The target is a response regulator receiver domain-containing protein from Flavobacterium; the sequence shown may be one domain of it.

Target sequence: MVFYADDDGDDLEVFTDIVSGLGRKVMTFSYGDALISQLKNPPPAAGIIFLDINMPLRSGFDILEEIRAAEHWRDLPVVMLSTSDNPDNVKKCMMLGANFYICKSPNFKKLSQSISRALTINWEVFQPSEKEFFCT

Starting binder, a 68-residue minibinder: MSERERLIRAAEEAYRTFWTEFQRLNKEGASNEELAEVAFPYAAVQNPGMSPETIQRNAEAVVEDIRQ

This is the structural model for those sequences.
């Protein structure tokens, strides 16, 4: 199943529409700790995780760091999905062990293409350069 | 208790209620609609402040993912 954490209701709805339209099941979490609690209590289990950065209580950085610190979840694909194109945020996500970074586009088609790409990557062999890590 | 700790505890308690009822009803041959009604309160705890439509879509996705 696809997991997505983001406190923005419009972003949750758009993401769900895109991913469902691609034939994939989505579970959303409006704060990061709900996603962590679900990871501890399968089923459902995550096949891939999308994280927004700016969330209440704990940031997407904090959630990513916790996921990577747990041996059981260390190899789960984690895609950052954020409005920020700040190179420092992108670099921090890469250093913390995110697999991919998507900058949210207001263009629905471009956003759909970026998410579709993340859903089709073979994460077992994907080893991006800094340029390939950041999807605009 | 902090707000974060309270929300985590509420989500974990909601999971146990959901999973207990889901397993019972699924074993009894309940419909996807009945199973989604059991999953809805759990999806609501995971998505505080979100629309009923968003919560319903999550409940339905949970049902579809778990074998019946």
């Amino acid at each position: 199943m696809v997991f997505y954490a983001d406190d923005d209701g419009d972003d949750l709805e758009v993401f769900t529409d895109i991913v469902s339209g691609l034939g994939r099941k989505v579970m959303t979490f409006s704060y990061g700790d709900a996603l962590i609690s679900q990871l501890k209590n399968p089923p459902p289990a995550a096949g891939i995780i999308f994280l927004d950065i700016n969330m209440p209580l704990r940031s997407g950085f904090d959630i990513l760091e916790e996921i990577r610190a747990a041996e059981h979840w260390r190899d789960l694909p984690v895609v950052m999905l954020s409005t920020s194109d700040n190179p420092d945020n992108v670099k921090k996500c890469m250093m913390l062990g995110a697999n991919f970074y998507i900058c949210k586009s207001p263009n629905f088609k471009k956003l759909s293409q970026s998410i579709s790409r993340a859903l089709t990557i073979n994460w077992e062999v994907f080893q991006p350069s800094e340029k390939e890590f950041f999807c605009t | 208790m902090s707000e974060r700790e309270r929300l985590i505890r509420a989500a974990e308690e909601a999971y146990r209620t959901f999973w207990t009822e889901f397993q019972r009803l699924n074993k009894e041959g309940a419909s996807n609609e009945e199973l989604a009604e059991v999953a809805f309160p759990y999806a609501a705890v995971q998505n505080p402040g979100m629309s009923p439509e968003t919560i319903q879509r999550n409940a339905e996705a949970v049902v579809e993912d778990i074998r019946q």

Every structure and every effect described here is computed by a prediction model, not measured, and real binding may turn out differently.

## p.Tyr15Phe

What is p.Tyr15Phe, in the binder's first helix, likely to do to binding? Likely nothing, by the prediction. Tyr15 packs on the target's Asn41, in a loop, and Phe15 does the same. The ring stays and only the hydroxyl goes; since that hydroxyl makes no hydrogen bond to the target in this parent, its loss probably costs little. The binder's Asp65 also loses its salt bridge with target Lys25, with no visible penalty. The parent stays as it was.

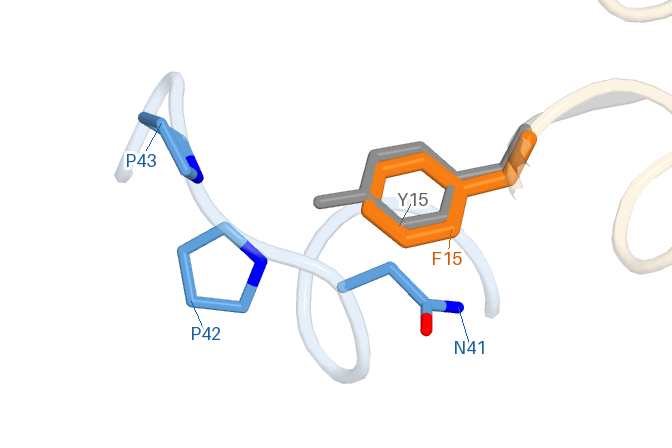
Binder p.Tyr15Phe beside target Asn41, Pro42 and Pro43, with the old side chain gray, the new one orange and the target's residues blue. Throughout, dashed lines are the polar contacts of just the one model drawn; a bond that most other predictions lack is treated as absent in the text.

## p.Pro48Asp

Now a short answer, if you would be so kind: what is the expected effect of p.Pro48Asp on binding? It is expected to have no effect. Pro48 sits in a binder loop, where its backbone hydrogen-bonds to target Ser30 and its ring packs on target Tyr31. Asp48 keeps the backbone bond but loses the packing. Nearby hydrogen bonds reshuffle, some lost and some gained, which may be why the total barely moves. The parent is unchanged.

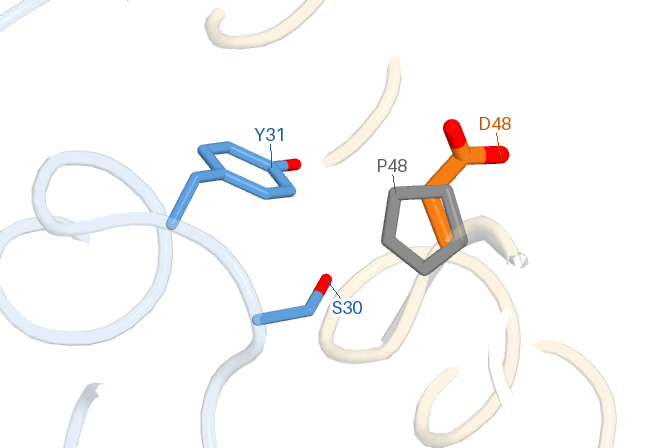
Binder p.Pro48Asp beside target Ser30 and Tyr31.

## p.Ile8Arg

Does the p.Ile8Arg candidate gain or lose affinity for the target compared with the parent? It loses affinity, the model predicts. Ile8, in helix 1, packs on target Asp33. Arg8 gives up that contact and ends near target Lys40, another positive charge. Repulsion between the two is a plausible reason for the loss. Two backbone hydrogen bonds also vanish, from binder Leu7 to Tyr31 and from binder Pro48 to Ser30. The candidate is dropped.

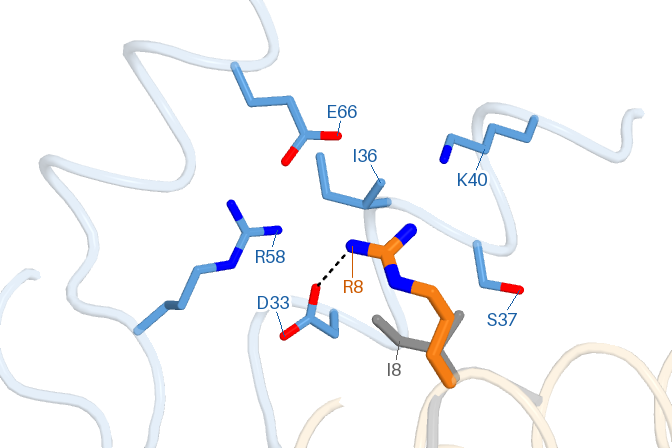
Binder p.Ile8Arg among target Asp33, Ile36, Ser37, Lys40, Arg58 and Glu66.

## p.Leu7Glu

For the p.Leu7Glu candidate, which way does binding to the target move? Downward: predicted binding deteriorates. Yet look at the contacts: Leu7 packs on target Tyr31 and hydrogen-bonds to it through its backbone, and Glu7 still does both. What differs is the character of the side chain. A charged group resting on an aromatic ring is probably a poorer match than a greasy one. The parent keeps Leu7.

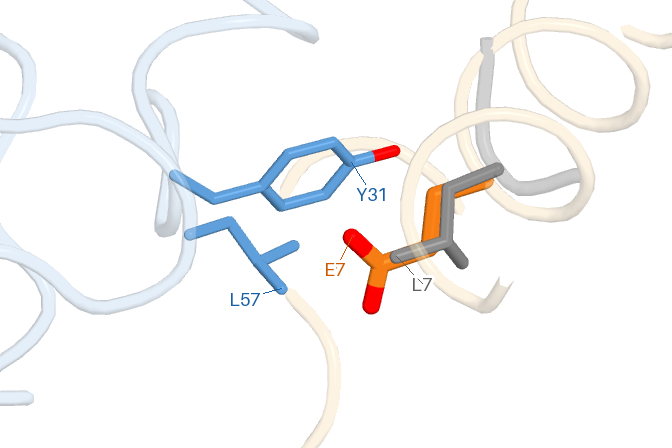
Binder p.Leu7Glu beside target Tyr31 and Leu57.

## p.Gln46Gly

Does p.Gln46Gly, in the second helix, make the binder stick better to the target? No, it is predicted to make binding much worse. Gln46 packs on target Phe29 and its side chain hydrogen-bonds to target Gln38. Gly46 has no side chain to do either, though its backbone still pairs with target Ser30. The lost packing on Phe29 is a likely cause, and binder Met50 also loses its hold on Gly9 and Ser30. The parent stands.

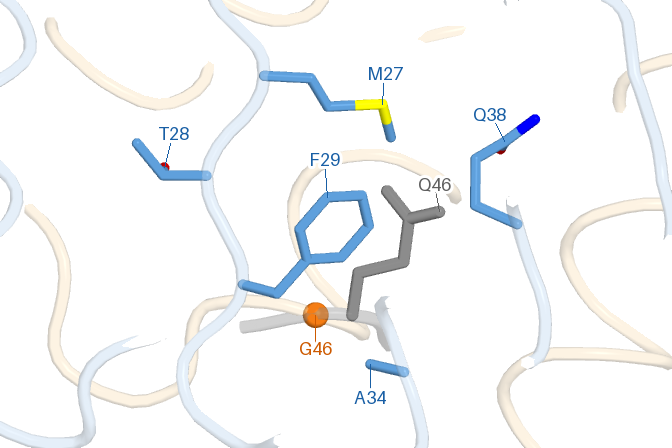
Binder p.Gln46Gly among target Met27, Thr28, Phe29, Ala34 and Gln38.

## p.Thr54Phe

If p.Thr54Phe were made in the third helix, would binding to the target suffer? No, binding is predicted to improve. Thr54 hardly meets the target, grazing only Thr28. Phe54 reaches across Leu12, Glu13 and Thr16 on a target helix and Thr28 on a strand. Filling that space with a large nonpolar ring probably accounts for the gain. Binder Tyr15 also picks up hydrogen bonds to the backbone of Asn41 and Pro43, while Leu7 and Asn47 lose some. This candidate becomes the parent, so Phe54 is carried forward.

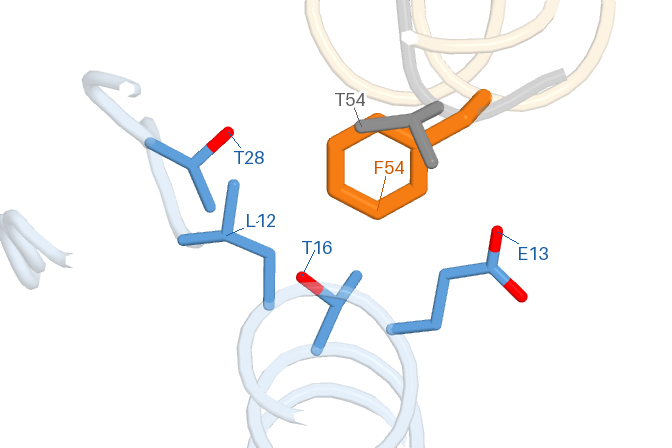
Binder p.Thr54Phe among target Leu12, Glu13, Thr16 and Thr28.

## p.Glu3Trp

What is p.Glu3Trp likely to do to binding? Likely diminish it, according to the prediction. Glu3 lies near the start of helix 1 and only brushes target Leu57. Trp3, for all its size, finds no lasting contact with the target at all. So little is lost here that the contacts do not explain the drop, and it is best left unexplained. The parent keeps Glu3.

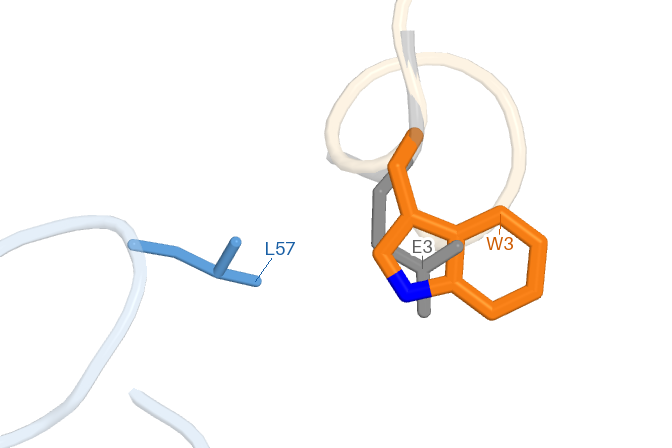
Binder p.Glu3Trp near target Leu57.

## p.Asn58Gln

Another short answer, please: what is the expected effect of p.Asn58Gln on binding? No effect is expected. Asn58, in helix 3, hydrogen-bonds through its side chain to both the backbone and the side chain of target Thr28. Gln58 is one carbon longer but carries the same amide, keeps both bonds and also packs on Thr28. Preserving that polar group probably explains the steady result. The parent does not change.

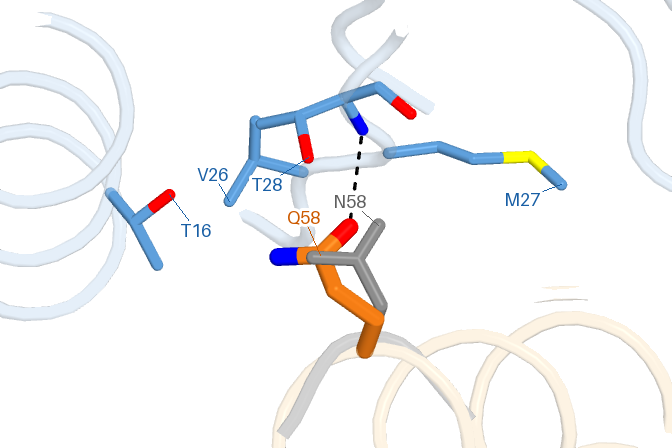
Binder p.Asn58Gln among target Thr16, Val26, Met27 and Thr28.

## p.Pro48Val

Back to the loop: does the p.Pro48Val candidate gain or lose affinity compared with the parent? Neither; affinity is predicted to be conserved. In the present parent, Pro48 packs on target Ser30 and Tyr31. Val48 loses that packing but gains a backbone hydrogen bond to Ser30. One contact may simply offset the other. Tyr15's hydrogen bonds to the backbone of Asn41 and Pro43 disappear too, without a predicted cost overall. Pro48 remains in the parent.

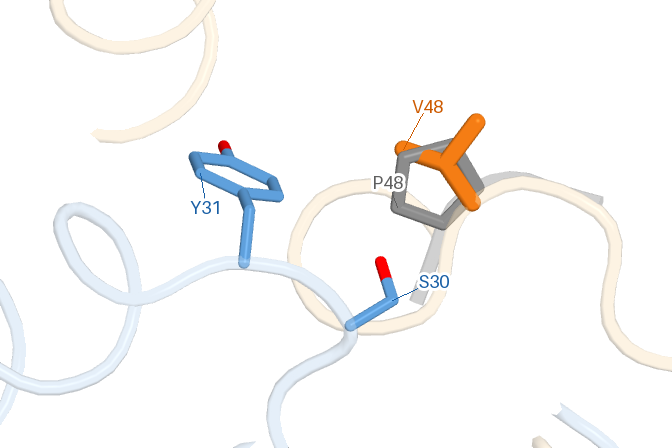
Binder p.Pro48Val beside target Ser30 and Tyr31.

## p.Arg57Leu

For the p.Arg57Leu candidate, in which direction does binding change? No directional change is predicted. That may surprise you, because Arg57, in helix 3, forms a salt bridge with target Asp17, and Leu57 makes no lasting contact with the target. The likely inference is that this salt bridge contributes little to the predicted binding. The parent retains the arginine.

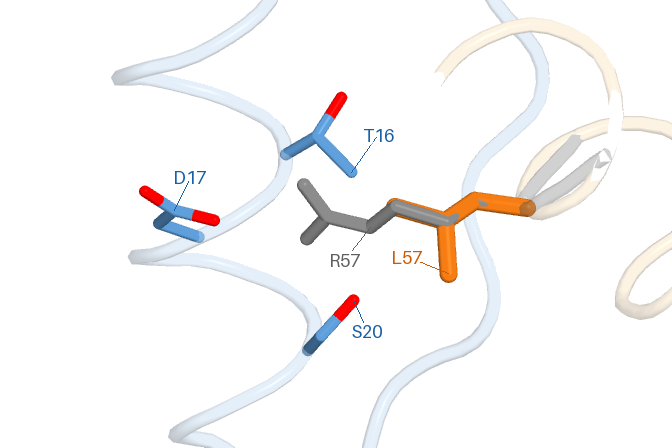
Binder p.Arg57Leu among target Thr16, Asp17 and Ser20.

## p.Phe54Met

Does p.Phe54Met make the binder stick better to the target? No, binding is predicted to stay roughly where it was. Phe54 touches Leu12, Glu13, Thr16 and Thr28; Met54 keeps only Glu13 and Thr16. Methionine is still large and nonpolar, which probably lets it serve nearly as well. Meanwhile binder Asn47 gains hydrogen bonds to the backbone of Phe29 and Ser30. The parent keeps Phe54.

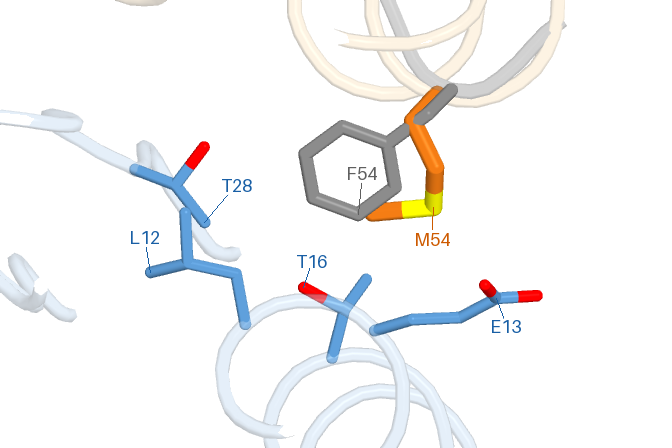
Binder p.Phe54Met among target Leu12, Glu13, Thr16 and Thr28.

## p.Asn47Tyr

If p.Asn47Tyr were made, would binding to the target suffer? Yes, and by a large margin, the model predicts. Asn47 is a loop residue whose side chain hydrogen-bonds to the backbone and side chain of target Thr28 and to Ser30. Tyr47 still packs on Thr28 but makes none of those bonds. Losing this polar network is the likely reason, and bulk does not make up for it. The parent is kept.

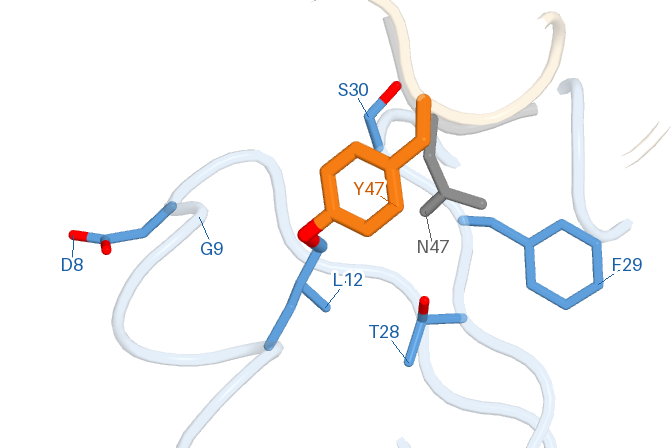
Binder p.Asn47Tyr among target Asp8, Gly9, Leu12, Thr28, Phe29 and Ser30.

## p.Arg4Ala

What is p.Arg4Ala, in helix 1, likely to do to binding? Likely diminish it, by the prediction. Arg4 makes a salt bridge with target Asp33 and packs on Asp33, Leu57 and Arg58, even though Arg58 carries the same charge. Ala4 keeps only the touch on Leu57. The missing salt bridge is the probable cost. Arg4 stays in the parent.

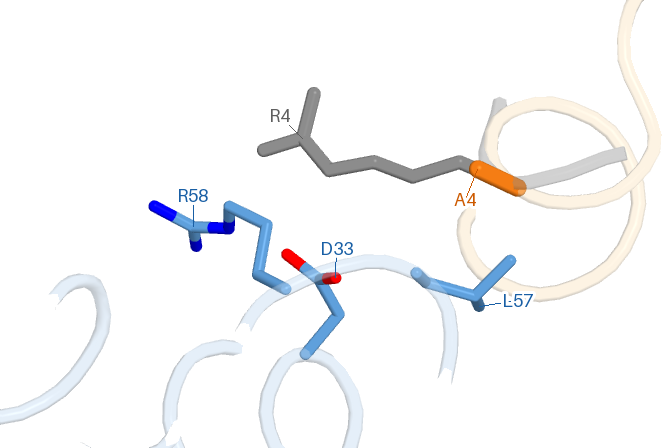
Binder p.Arg4Ala among target Asp33, Leu57 and Arg58.

## p.Val62Met

In brief, what is the expected effect of p.Val62Met on binding? It is expected to have no effect. Val62, in helix 3, packs on target Met27 and Pro44, and so does Met62. One nonpolar side chain replaces another on the same nonpolar neighbors, which probably explains the even result. The parent remains as it was.

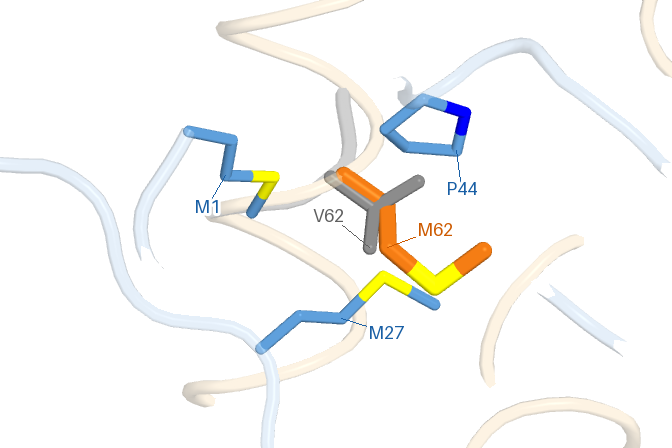
Binder p.Val62Met among target Met1, Met27 and Pro44.

## p.Arg4Met

Does the p.Arg4Met candidate gain or lose affinity compared with the parent? It loses affinity, the model predicts. Unlike alanine, Met4 has length, and it still packs on target Asp33 and Leu57. It has no charge, though, so the salt bridge with Asp33 is gone. Reach without charge apparently does not suffice here. The parent holds on to Arg4.

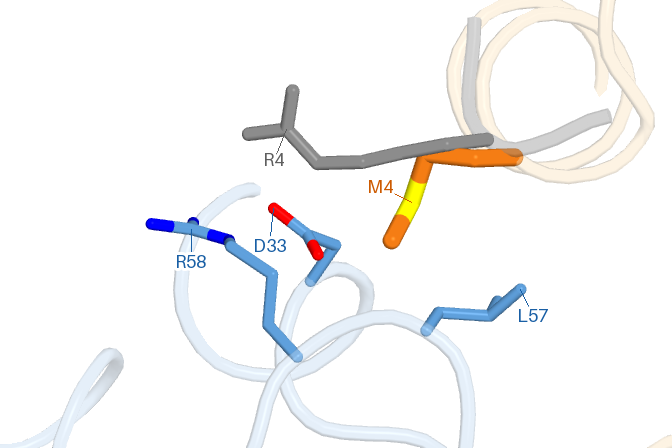
Binder p.Arg4Met among target Asp33, Leu57 and Arg58.

## p.Glu12Gln

For the p.Glu12Gln candidate, which way does binding go? No directional change is predicted. Glu12, in helix 1, comes only marginally close to target Ser37, and Gln12 has no lasting contact. With so little at stake, removing the charge probably matters little. The parent is unchanged.

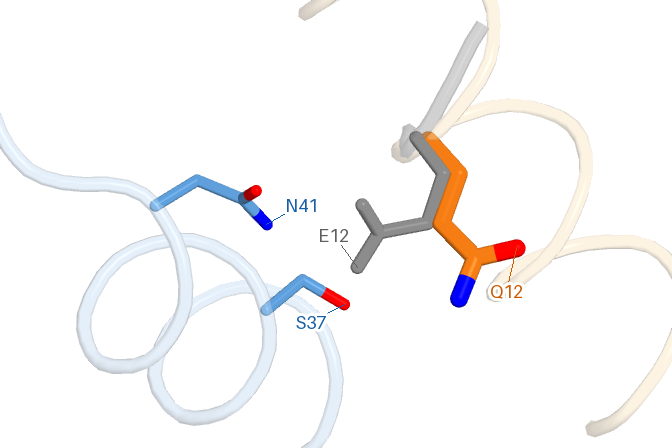
Binder p.Glu12Gln near target Ser37 and Asn41.

## p.Glu3Gln

Does p.Glu3Gln make the binder stick better to the target? No, predicted binding stays roughly where it was. Gln3 grazes target Leu57 just as Glu3 does. The charge disappears, but the two side chains are nearly the same size and neither engages the target firmly. The parent keeps Glu3.

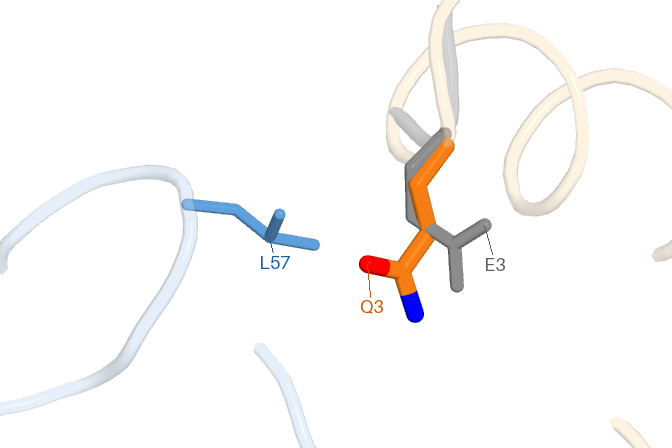
Binder p.Glu3Gln near target Leu57.

## p.Gln46Val

If p.Gln46Val were made, would binding to the target suffer? No, binding is predicted to improve. Gln46 packs on target Phe29 and Ala34 and hydrogen-bonds to Gln38. Val46 gives up that hydrogen bond but keeps the packing, along with the backbone pairing to Ser30. A compact nonpolar side chain probably suits Phe29 and Ala34 better than a polar one. Val46 is carried forward in a new parent.

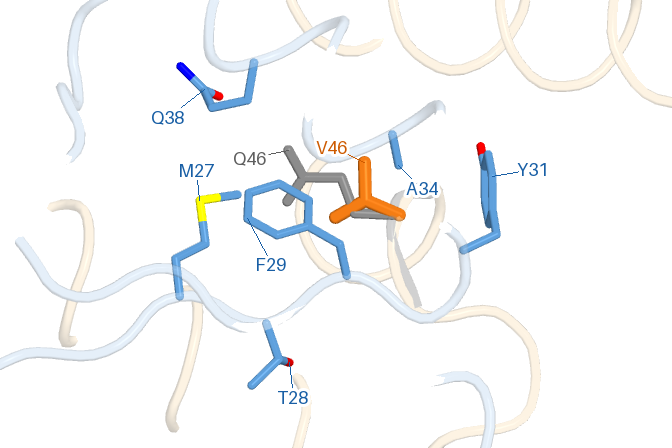
Binder p.Gln46Val among target Met27, Thr28, Phe29, Tyr31, Ala34 and Gln38.

## What this target wants from a binder

The best design overall is the start with p.Gln46Val/p.Thr54Phe, predicted to bind far better than the start: MSERERLIRAAEEAYRTFWTEFQRLNKEGASNEELAEVAFPYAAVVNPGMSPEFIQRNAEAVVEDIRQ

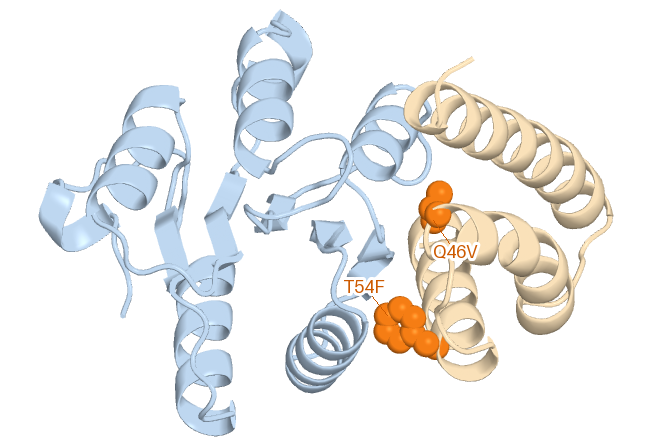
The whole final complex, target pale blue and binder pale orange, with the side chains that differ from the start, Val46 and Phe54, as orange spheres.

So what do the predictions favor? At binder position 54, a large nonpolar side chain over target Leu12, Glu13, Thr16 and Thr28; phenylalanine and methionine fare alike. At 46, a compact nonpolar one against Phe29 and Ala34; valine beats glutamine, and glycine falls far behind. At 47, asparagine, for its hydrogen bonds to Thr28 and Ser30. At 4, arginine facing Asp33, since neither alanine nor methionine replaces it. At 7 and 8, nonpolar side chains, with glutamate avoided beside Tyr31 and arginine avoided near Lys40, though each rests on one substitution.

Other positions look more forgiving. Position 58 accepts either amide, 62 either nonpolar side chain, and 15 either aromatic ring. Positions 12, 48 and 57 tolerate the changes tried. Position 3 accepts glutamine but not tryptophan, for reasons the contacts leave open.

The broader lesson is to weigh each contact rather than count it: the predictions penalize losing the salt bridge at Arg4, yet not the one at Arg57.